The target was a hydrophobin from Agaricomycetes, one of a family of small fungal proteins that assemble at water-air boundaries. Its binding site spanned several strands and the neighbouring loops, and was rich in glycine, serine and threonine.

Target sequence: MMLKAQLAVLLPMISSAIAICPGFNFGVGNVIPLGNGVNRWNVYNSNCDVVDGLTTNQNPCTSGTFGCTPPPILFNRYTNSFTGLIYNCRPDPNSGRCGNDVISVCCRNDGN

Starting binder, an 80-residue minibinder with two helices: SKERILEFINEDIVKIQERMERNQRRIRALRAESRRARRDGDDDDEERRERARQIRRLIRVNRIIFRQLEILLALREALS

Modelled complex:
């Protein structure tokens, strides 16, 4: 039998310790007040990379980026500003955090 | 600080302007593909429908980011 030339492919499984929103595409962080009435929300991928966001002094529910429940306000829809794809969002007990940013909703495109 | 907010805003403004222009170019290219395919009589139905879907998504993106741009420009003016 000739040698088994096995290329040692190191699987990048490192992210599981910081993964957020398992089973979802994105997580939306909490409000980040920047001062002067300006607020920021980050959108993260599962590895806590910031991949989208919204900076505004206006109601984030009228931005086009996020849709909201009736009061008490919660983001229930996210439109990706690069692809235009629409994701449904909801709180999840396993949402997690990215550093100091507690994830408030998890978003996916399966119509959930 | 105002300076850090303005840096953040200015970076976003540039990125949005570049993205809107890129999307407009892509829309024009997709429409040109459709005209060429129709002219040549080689317009597969599924390919035609996919191009139309891409155009609608790009228009949706540009509407959303244009509203963001208007808000960011107004913020920059107010903070300057």
């Amino acid at each position: 039998m000739m040698l088994k030339a096995q290329l040692a492919v190191l699987l990048p499984m490192i992210s599981s310790a910081i993964a957020i929103c398992p089973g979802f595409n994105f997580g939306v962080g909490n409000v980040i007040p920047l001062g002067n009435g300006v607020n920021r929300w980050n959108v993260y991928n599962s590895n806590c990379d910031v991949v989208d966001g919204l900076t505004t002094n206006q109601n984030p529910c009228t931005s086009g980026t996020f849709g909201c429940t009736p009061p008490p306000i919660l983001f229930n829809r996210y439109t990706n500003s690069f692809t235009g794809l629409i994701y449904n969002c909801r709180p999840d007990p396993n949402s997690g955090r990215c550093g100091n940013d507690v994830i408030s909703v998890c978003c996916r495109n399966d119509g959930n | 600080s105002k300076e850090r907010i303005l840096e953040f805003i200015n970076e976003d403004i540039v990125k949005i302007q570049e993205r809107m222009e890129r999307n407009q170019r892509r829309i024009r290219a997709l429409r040109a593909e459709s005209r060429r395919a129709r002219r040549d009589g080689d317009d597969d139905d599924e390919e035609r429908r996919e191009r139309a879907r891409q155009i609608r998504r790009l228009i949706r993106v540009n509407r959303i980011i244009f509203r963001q741009l208007e808000i960011l420009l107004a913020l920059r003016e107010a903070l300057s």

Nothing was measured in a laboratory: every structure and outcome here was computed.

The first variant changed K to N at position 2, in helix 1, and R to K at position 67, in helix 2. K2 had grazed target N36, and R67 had hydrogen-bonded to the backbone of target T62. The pair came out ahead in the prediction and was carried forward. N2 formed a hydrogen bond with N36, K67 only brushed target T62 and S63, and binder R57 settled against target L85. Two amides can pair well, but this comparison could not credit either edit.

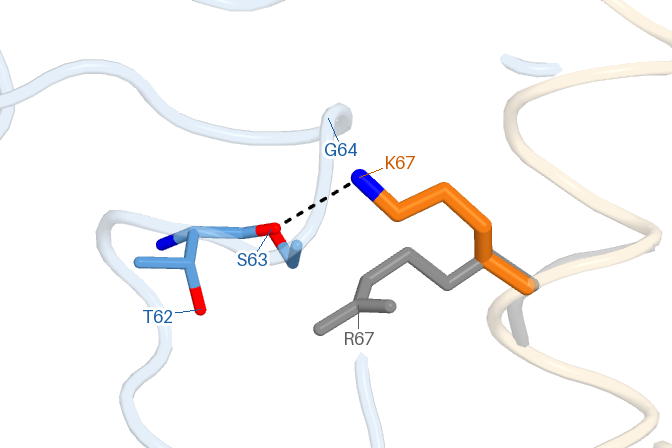
R to K at position 67, with the old side chain in gray, the new one in orange, and target T62, S63 and G64 in blue. In every panel, a dashed line is a polar contact in that particular model; some don't hold up in repeat predictions, and the text doesn't count them.

Next came I to T at position 64, in helix 2, where isoleucine had rested on target G64 and T79. Predicted affinity fell, and the edit was dropped. The binder could not be placed reliably, but the smaller, more polar threonine probably covered this patch less well.

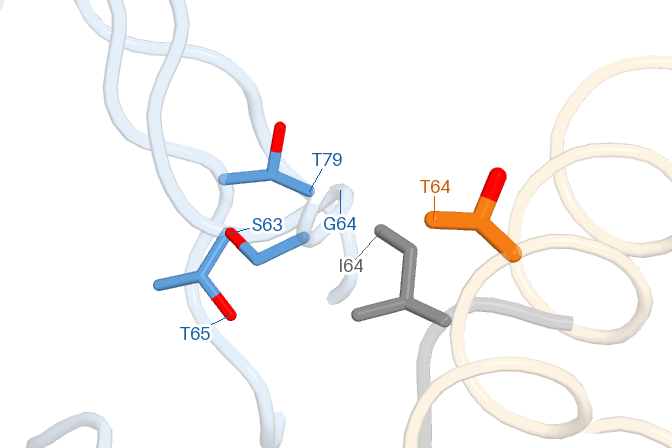
I to T at binder position 64, beside target S63, G64, T65 and T79.

In helix 1, R to H at position 19 replaced an arginine lying against target F82. This variant came out far behind in the prediction and was discarded. No dependable pose emerged. Histidine may have lacked the reach that lets arginine lie along an aromatic ring.

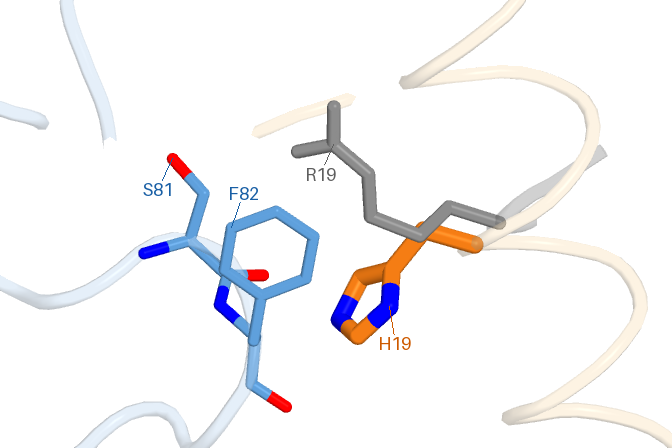
R to H at position 19, near target S81 and F82.

Another variant changed I to Q at position 64, again replacing the side chain against target G64 and T79. Predicted affinity dropped, so isoleucine stayed. Glutamine only skimmed target S63 and G64. Elsewhere, binder D12 gained a hydrogen bond to the backbone of target T55, while binder R60 lost one to target G84. Together with threonine, this suggested that polar side chains suited the spot poorly.

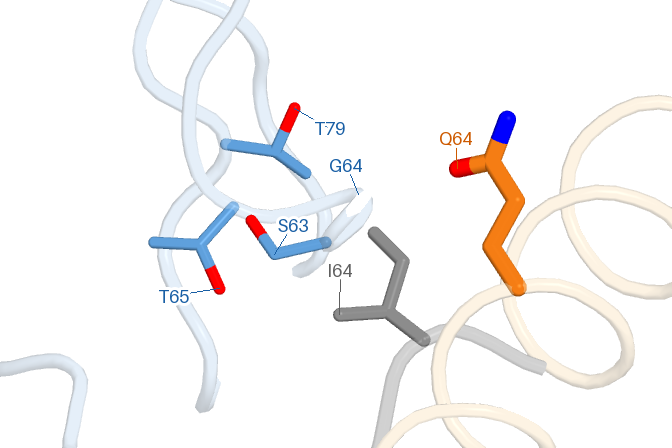
I to Q at binder position 64, beside target S63, G64, T65 and T79.

The edit F to V at position 8 altered a helix 1 residue that leaned on target L34. Predicted affinity rose sharply, and this became the best design so far. Valine kept the L34 contact, binder N23 gained a hydrogen bond to the backbone of target S81, and binder R57 and V61 met target G84. The smaller side chain may have let both helices seat more closely.

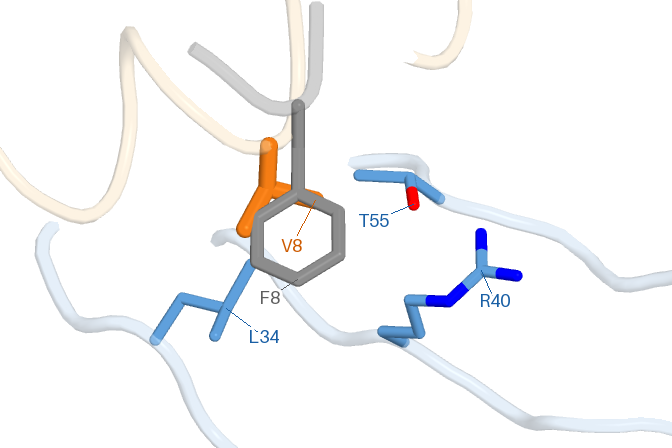
F to V at position 8, with target L34, R40 and T55.

Two helix 1 edits came together, D to A at position 12 and R to M at position 22. D12 had formed a salt bridge with target R40 and a hydrogen bond with target T55, while R22 had touched target F82. The variant fell far behind in the prediction and was not kept. Its placement was uncertain. Alanine can make neither of aspartate's side-chain bonds, a plausible cost, though the edits were not separated.

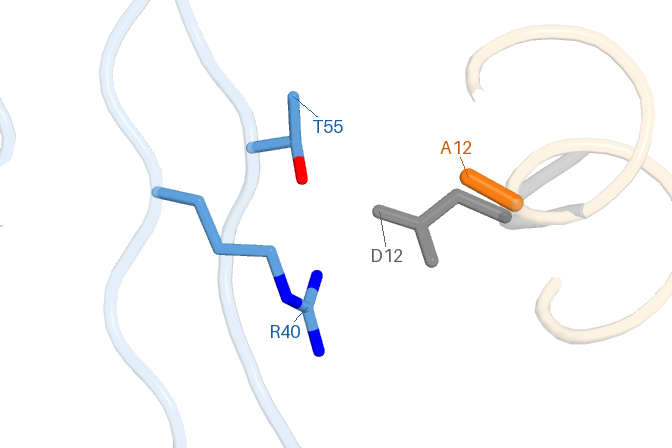
D to A at position 12, with the variant laid onto the earlier design's pose beside target R40 and T55.

M to F at position 20 changed a helix 1 residue with no lasting target contact. Predicted affinity held level, and methionine stayed. Phenylalanine found no steady partner either, so the position probably lay outside the interface.

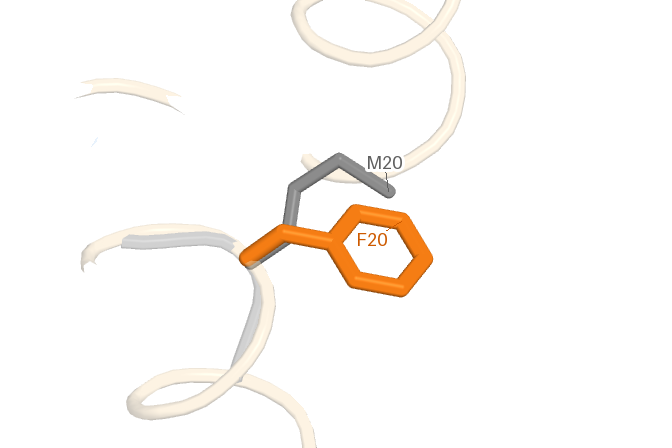
M to F at position 20, with no target residue close enough to draw.

N to K at position 2 restored the starting residue in place of the asparagine bonded to target N36. The prediction hardly moved, and N2 was retained. Lysine made no consistent contact, so that hydrogen bond seemed to matter little. This hinted that the first variant's gain came from position 67, although position 8 had changed in between.

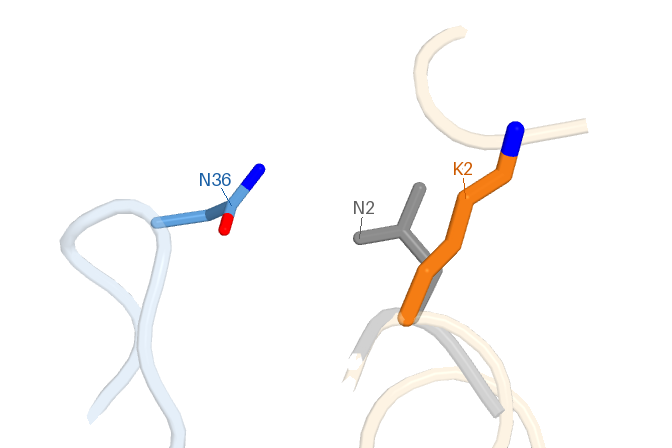
N to K at position 2, near target N36.

D to Y at position 12 replaced the aspartate that engaged target R40 and T55. Predicted affinity fell steeply, and the edit was set aside. Tyrosine had no stable contact, and the binder adopted a different pose. A short, negatively charged side chain opposite R40 probably helped fix helix 1 in place.

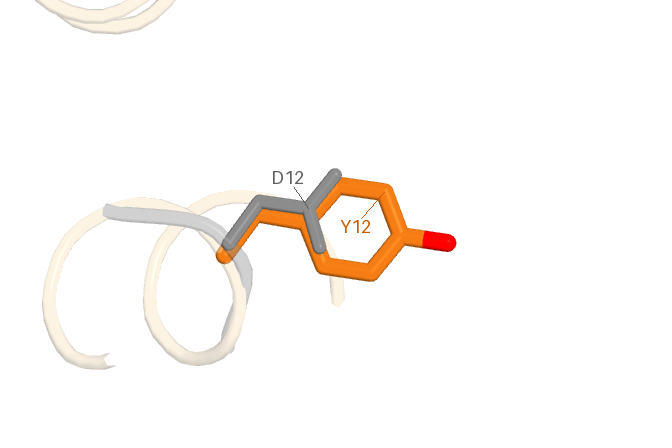
D to Y at position 12, with the old binder laid onto the new pose and no target residue close enough to draw.

Near the end of helix 2, L to M at position 75 replaced a leucine nestled against target V38 and N57. The variant came out about even in the prediction and was not adopted. The flexible methionine kept both contacts and also reached target T55 and T56, so touching more residues did not by itself improve the design.

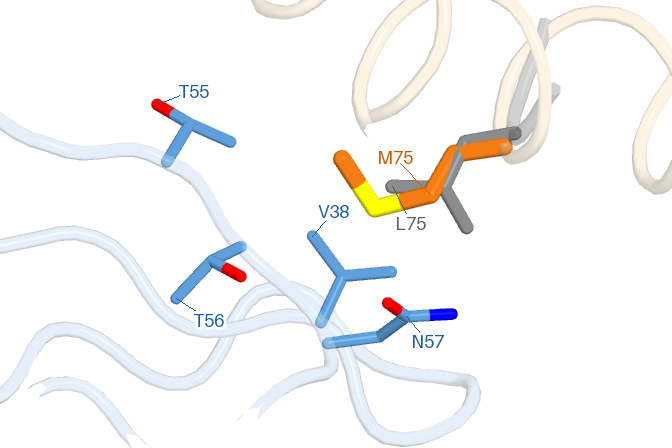
L to M at position 75, among target V38, T55, T56 and N57.

R to A at position 22 shortened a helix 1 side chain that rested on target F82. Predicted affinity was essentially unchanged, and the best design so far stood. Alanine lost the contact, which therefore appeared dispensable. That made position 12 the likelier cause when positions 12 and 22 were edited together.

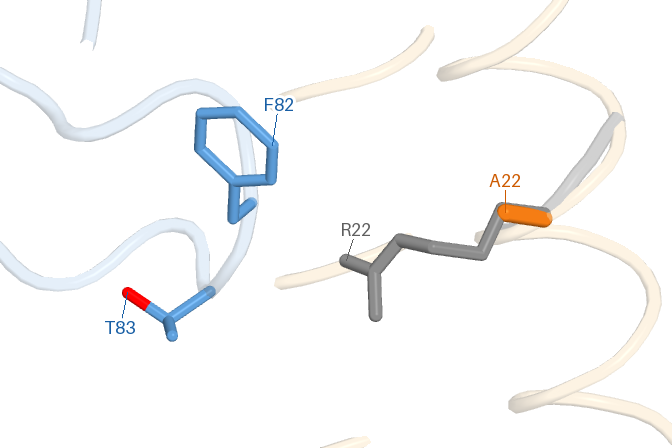
R to A at position 22, near target F82 and T83.

L to M at position 75 was then paired with E to D at position 77, also in helix 2. L75 had touched target V38 and N57, whereas E77 had no regular partner. The prediction showed no real change, and the pair was not carried forward. Methionine again extended to target T55 and T56, and D77 stayed clear of the target, as might be expected of a mild edit away from the interface.

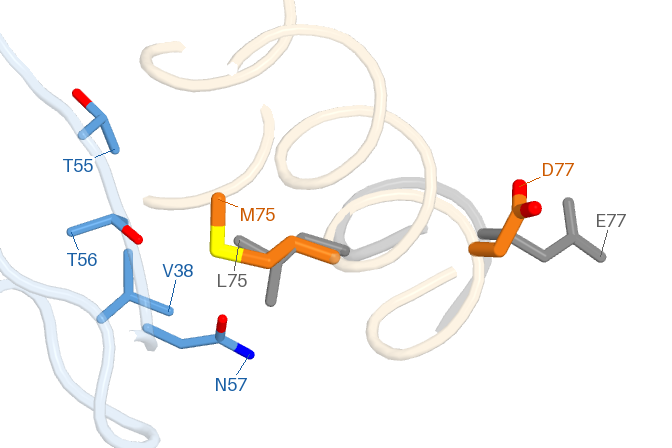
L to M at position 75 and E to D at position 77, with target V38, T55, T56 and N57.

In helix 2, V to Y at position 61 replaced a valine seated against target S81 and G84. The prediction put this variant far behind, and valine remained. Tyrosine kept those contacts and added target T79, but binder I5, N23 and R57 lost their respective contacts with target N36, S81 and G84. The large ring may have propped the surfaces apart.

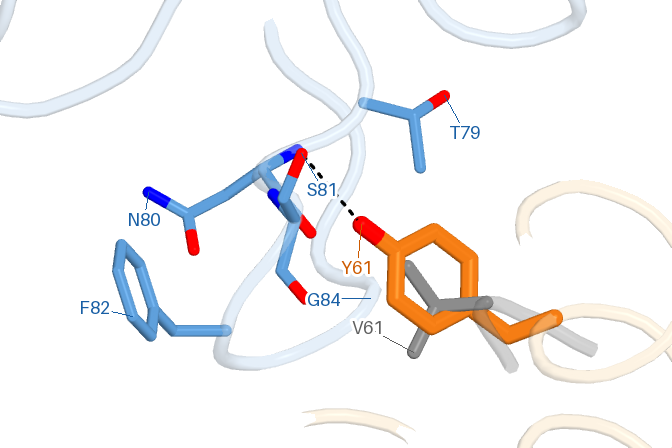
V to Y at position 61, with target T79, N80, S81, F82 and G84.

Another pair combined V to E at position 8, in helix 1, with L to F at position 58, in helix 2. V8 had touched target L34, and L58 target T83. A large fall in predicted affinity followed, and neither edit was kept. E8 still met L34, F58 only grazed target F82 and T83, and binder N23 lost its bond to target S81. Either a charge beside leucine or extra bulk at the loop could have been responsible.

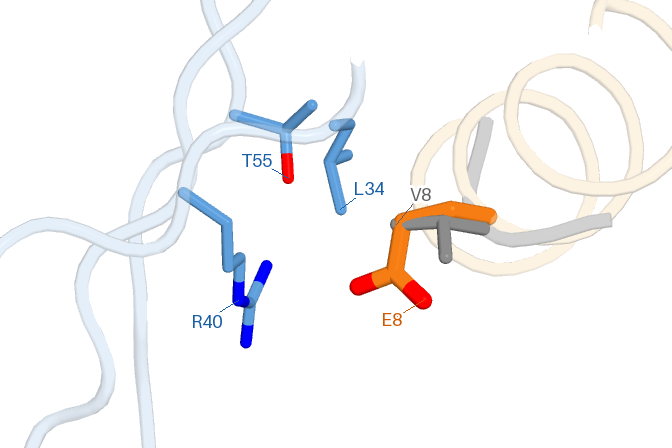
V to E at position 8, with target L34, R40 and T55.

L to Y at position 75 put an aromatic ring where leucine had met target V38 and N57. Predicted affinity fell a long way, and the edit was dropped. Tyrosine kept V38 and hydrogen-bonded to the backbone of target N36, but it left N57, and binder L79 lost its own contact with N36. Since methionine was tolerated, the rigid ring was probably a poor fit.

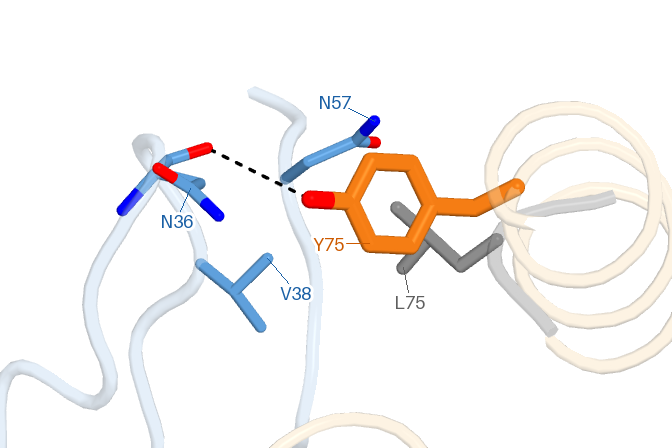
L to Y at position 75, near target N36, V38 and N57.

One variant joined R to D at position 4, in helix 1, with I to L at position 64 and L to H at position 79, in helix 2. R4 had brushed target I32, P33 and L34, I64 had sat on target G64, and L79 on target N36. It came out behind in the prediction and was discarded. D4 made no lasting contact, L64 touched target G64 and T79, and H79 hydrogen-bonded to N36, while binder I5 lost target V38. These contacts did not single out a cause.

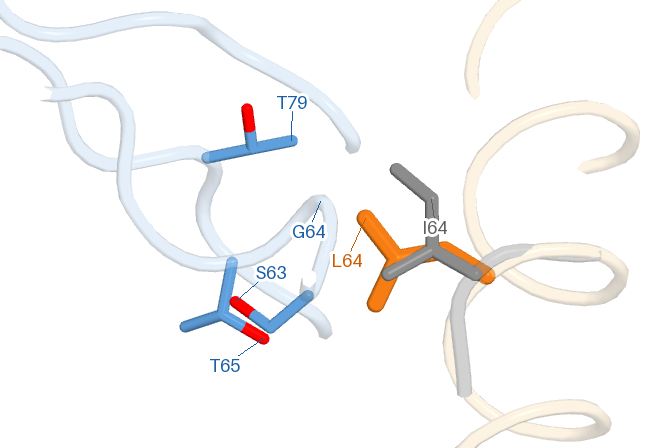
I to L at binder position 64, beside target S63, G64, T65 and T79.

Another variant combined I to K at position 16, in helix 1, with R to A at position 22 and L to M at position 75. I16 had lacked a steady partner, R22 had touched target F82, and L75 had met target V38 and N57. Predicted affinity rose, and all three edits were kept. K16 hydrogen-bonded to the backbone of target G53, A22 left F82, and M75 added target T55 and T56. Binder R19 gave up a salt bridge with target D52 and a hydrogen bond with target S81. Lysine's reach to the backbone was a plausible explanation, since the other edits had each been neutral alone, but it was never isolated and the combination may have mattered.

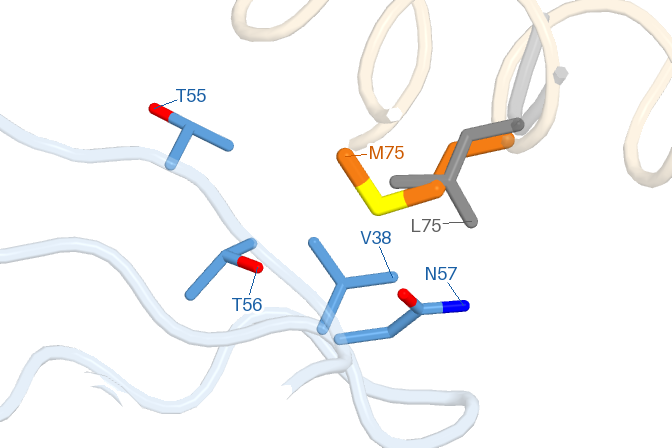
L to M at position 75 in the three-edit variant, with target V38, T55, T56 and N57.

That variant was the best overall, far ahead of the start in the prediction and with a confidently modelled interface. It differed from the start by carrying N2, V8, K16, A22, K67 and M75.

Final sequence: SNERILEVINEDIVKKQERMEANQRRIRALRAESRRARRDGDDDDEERRERARQIRRLIRVNRIIFKQLEILLAMREALS

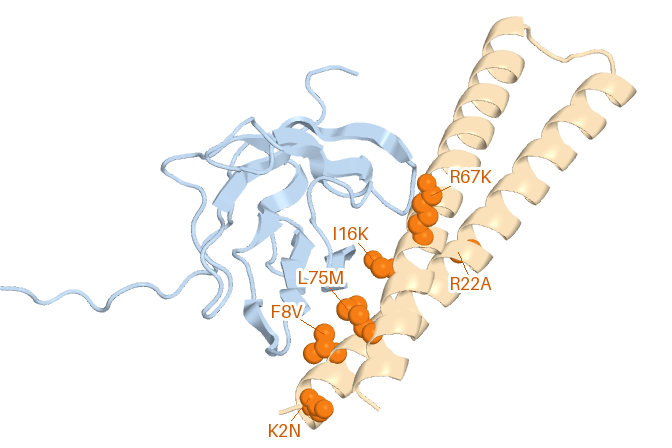
The whole final complex, with the target in pale blue, the binder in pale orange, and side chains that differ from the start as orange spheres.

Against this target, the predictions favored compact nonpolar side chains together with well-placed charged ones. On helix 1, they favored valine at position 8 against target L34, aspartate at 12 opposite target R40 and T55, arginine at 19 along target F82, and possibly lysine at 16 reaching target G53. On helix 2, they favored valine at 61 against target S81 and G84, isoleucine at 64 over target G64, and leucine or methionine at 75 beside target V38. Binder I5 and Q68 also lay in the interface but were never varied, while positions 2, 20, 22 and 77 tolerated the neutral edits described. The choices to avoid, by these predictions, were aromatic rings at 8, 61 or 75, polar residues at 64, histidine at 19, and loss of the acid at 12.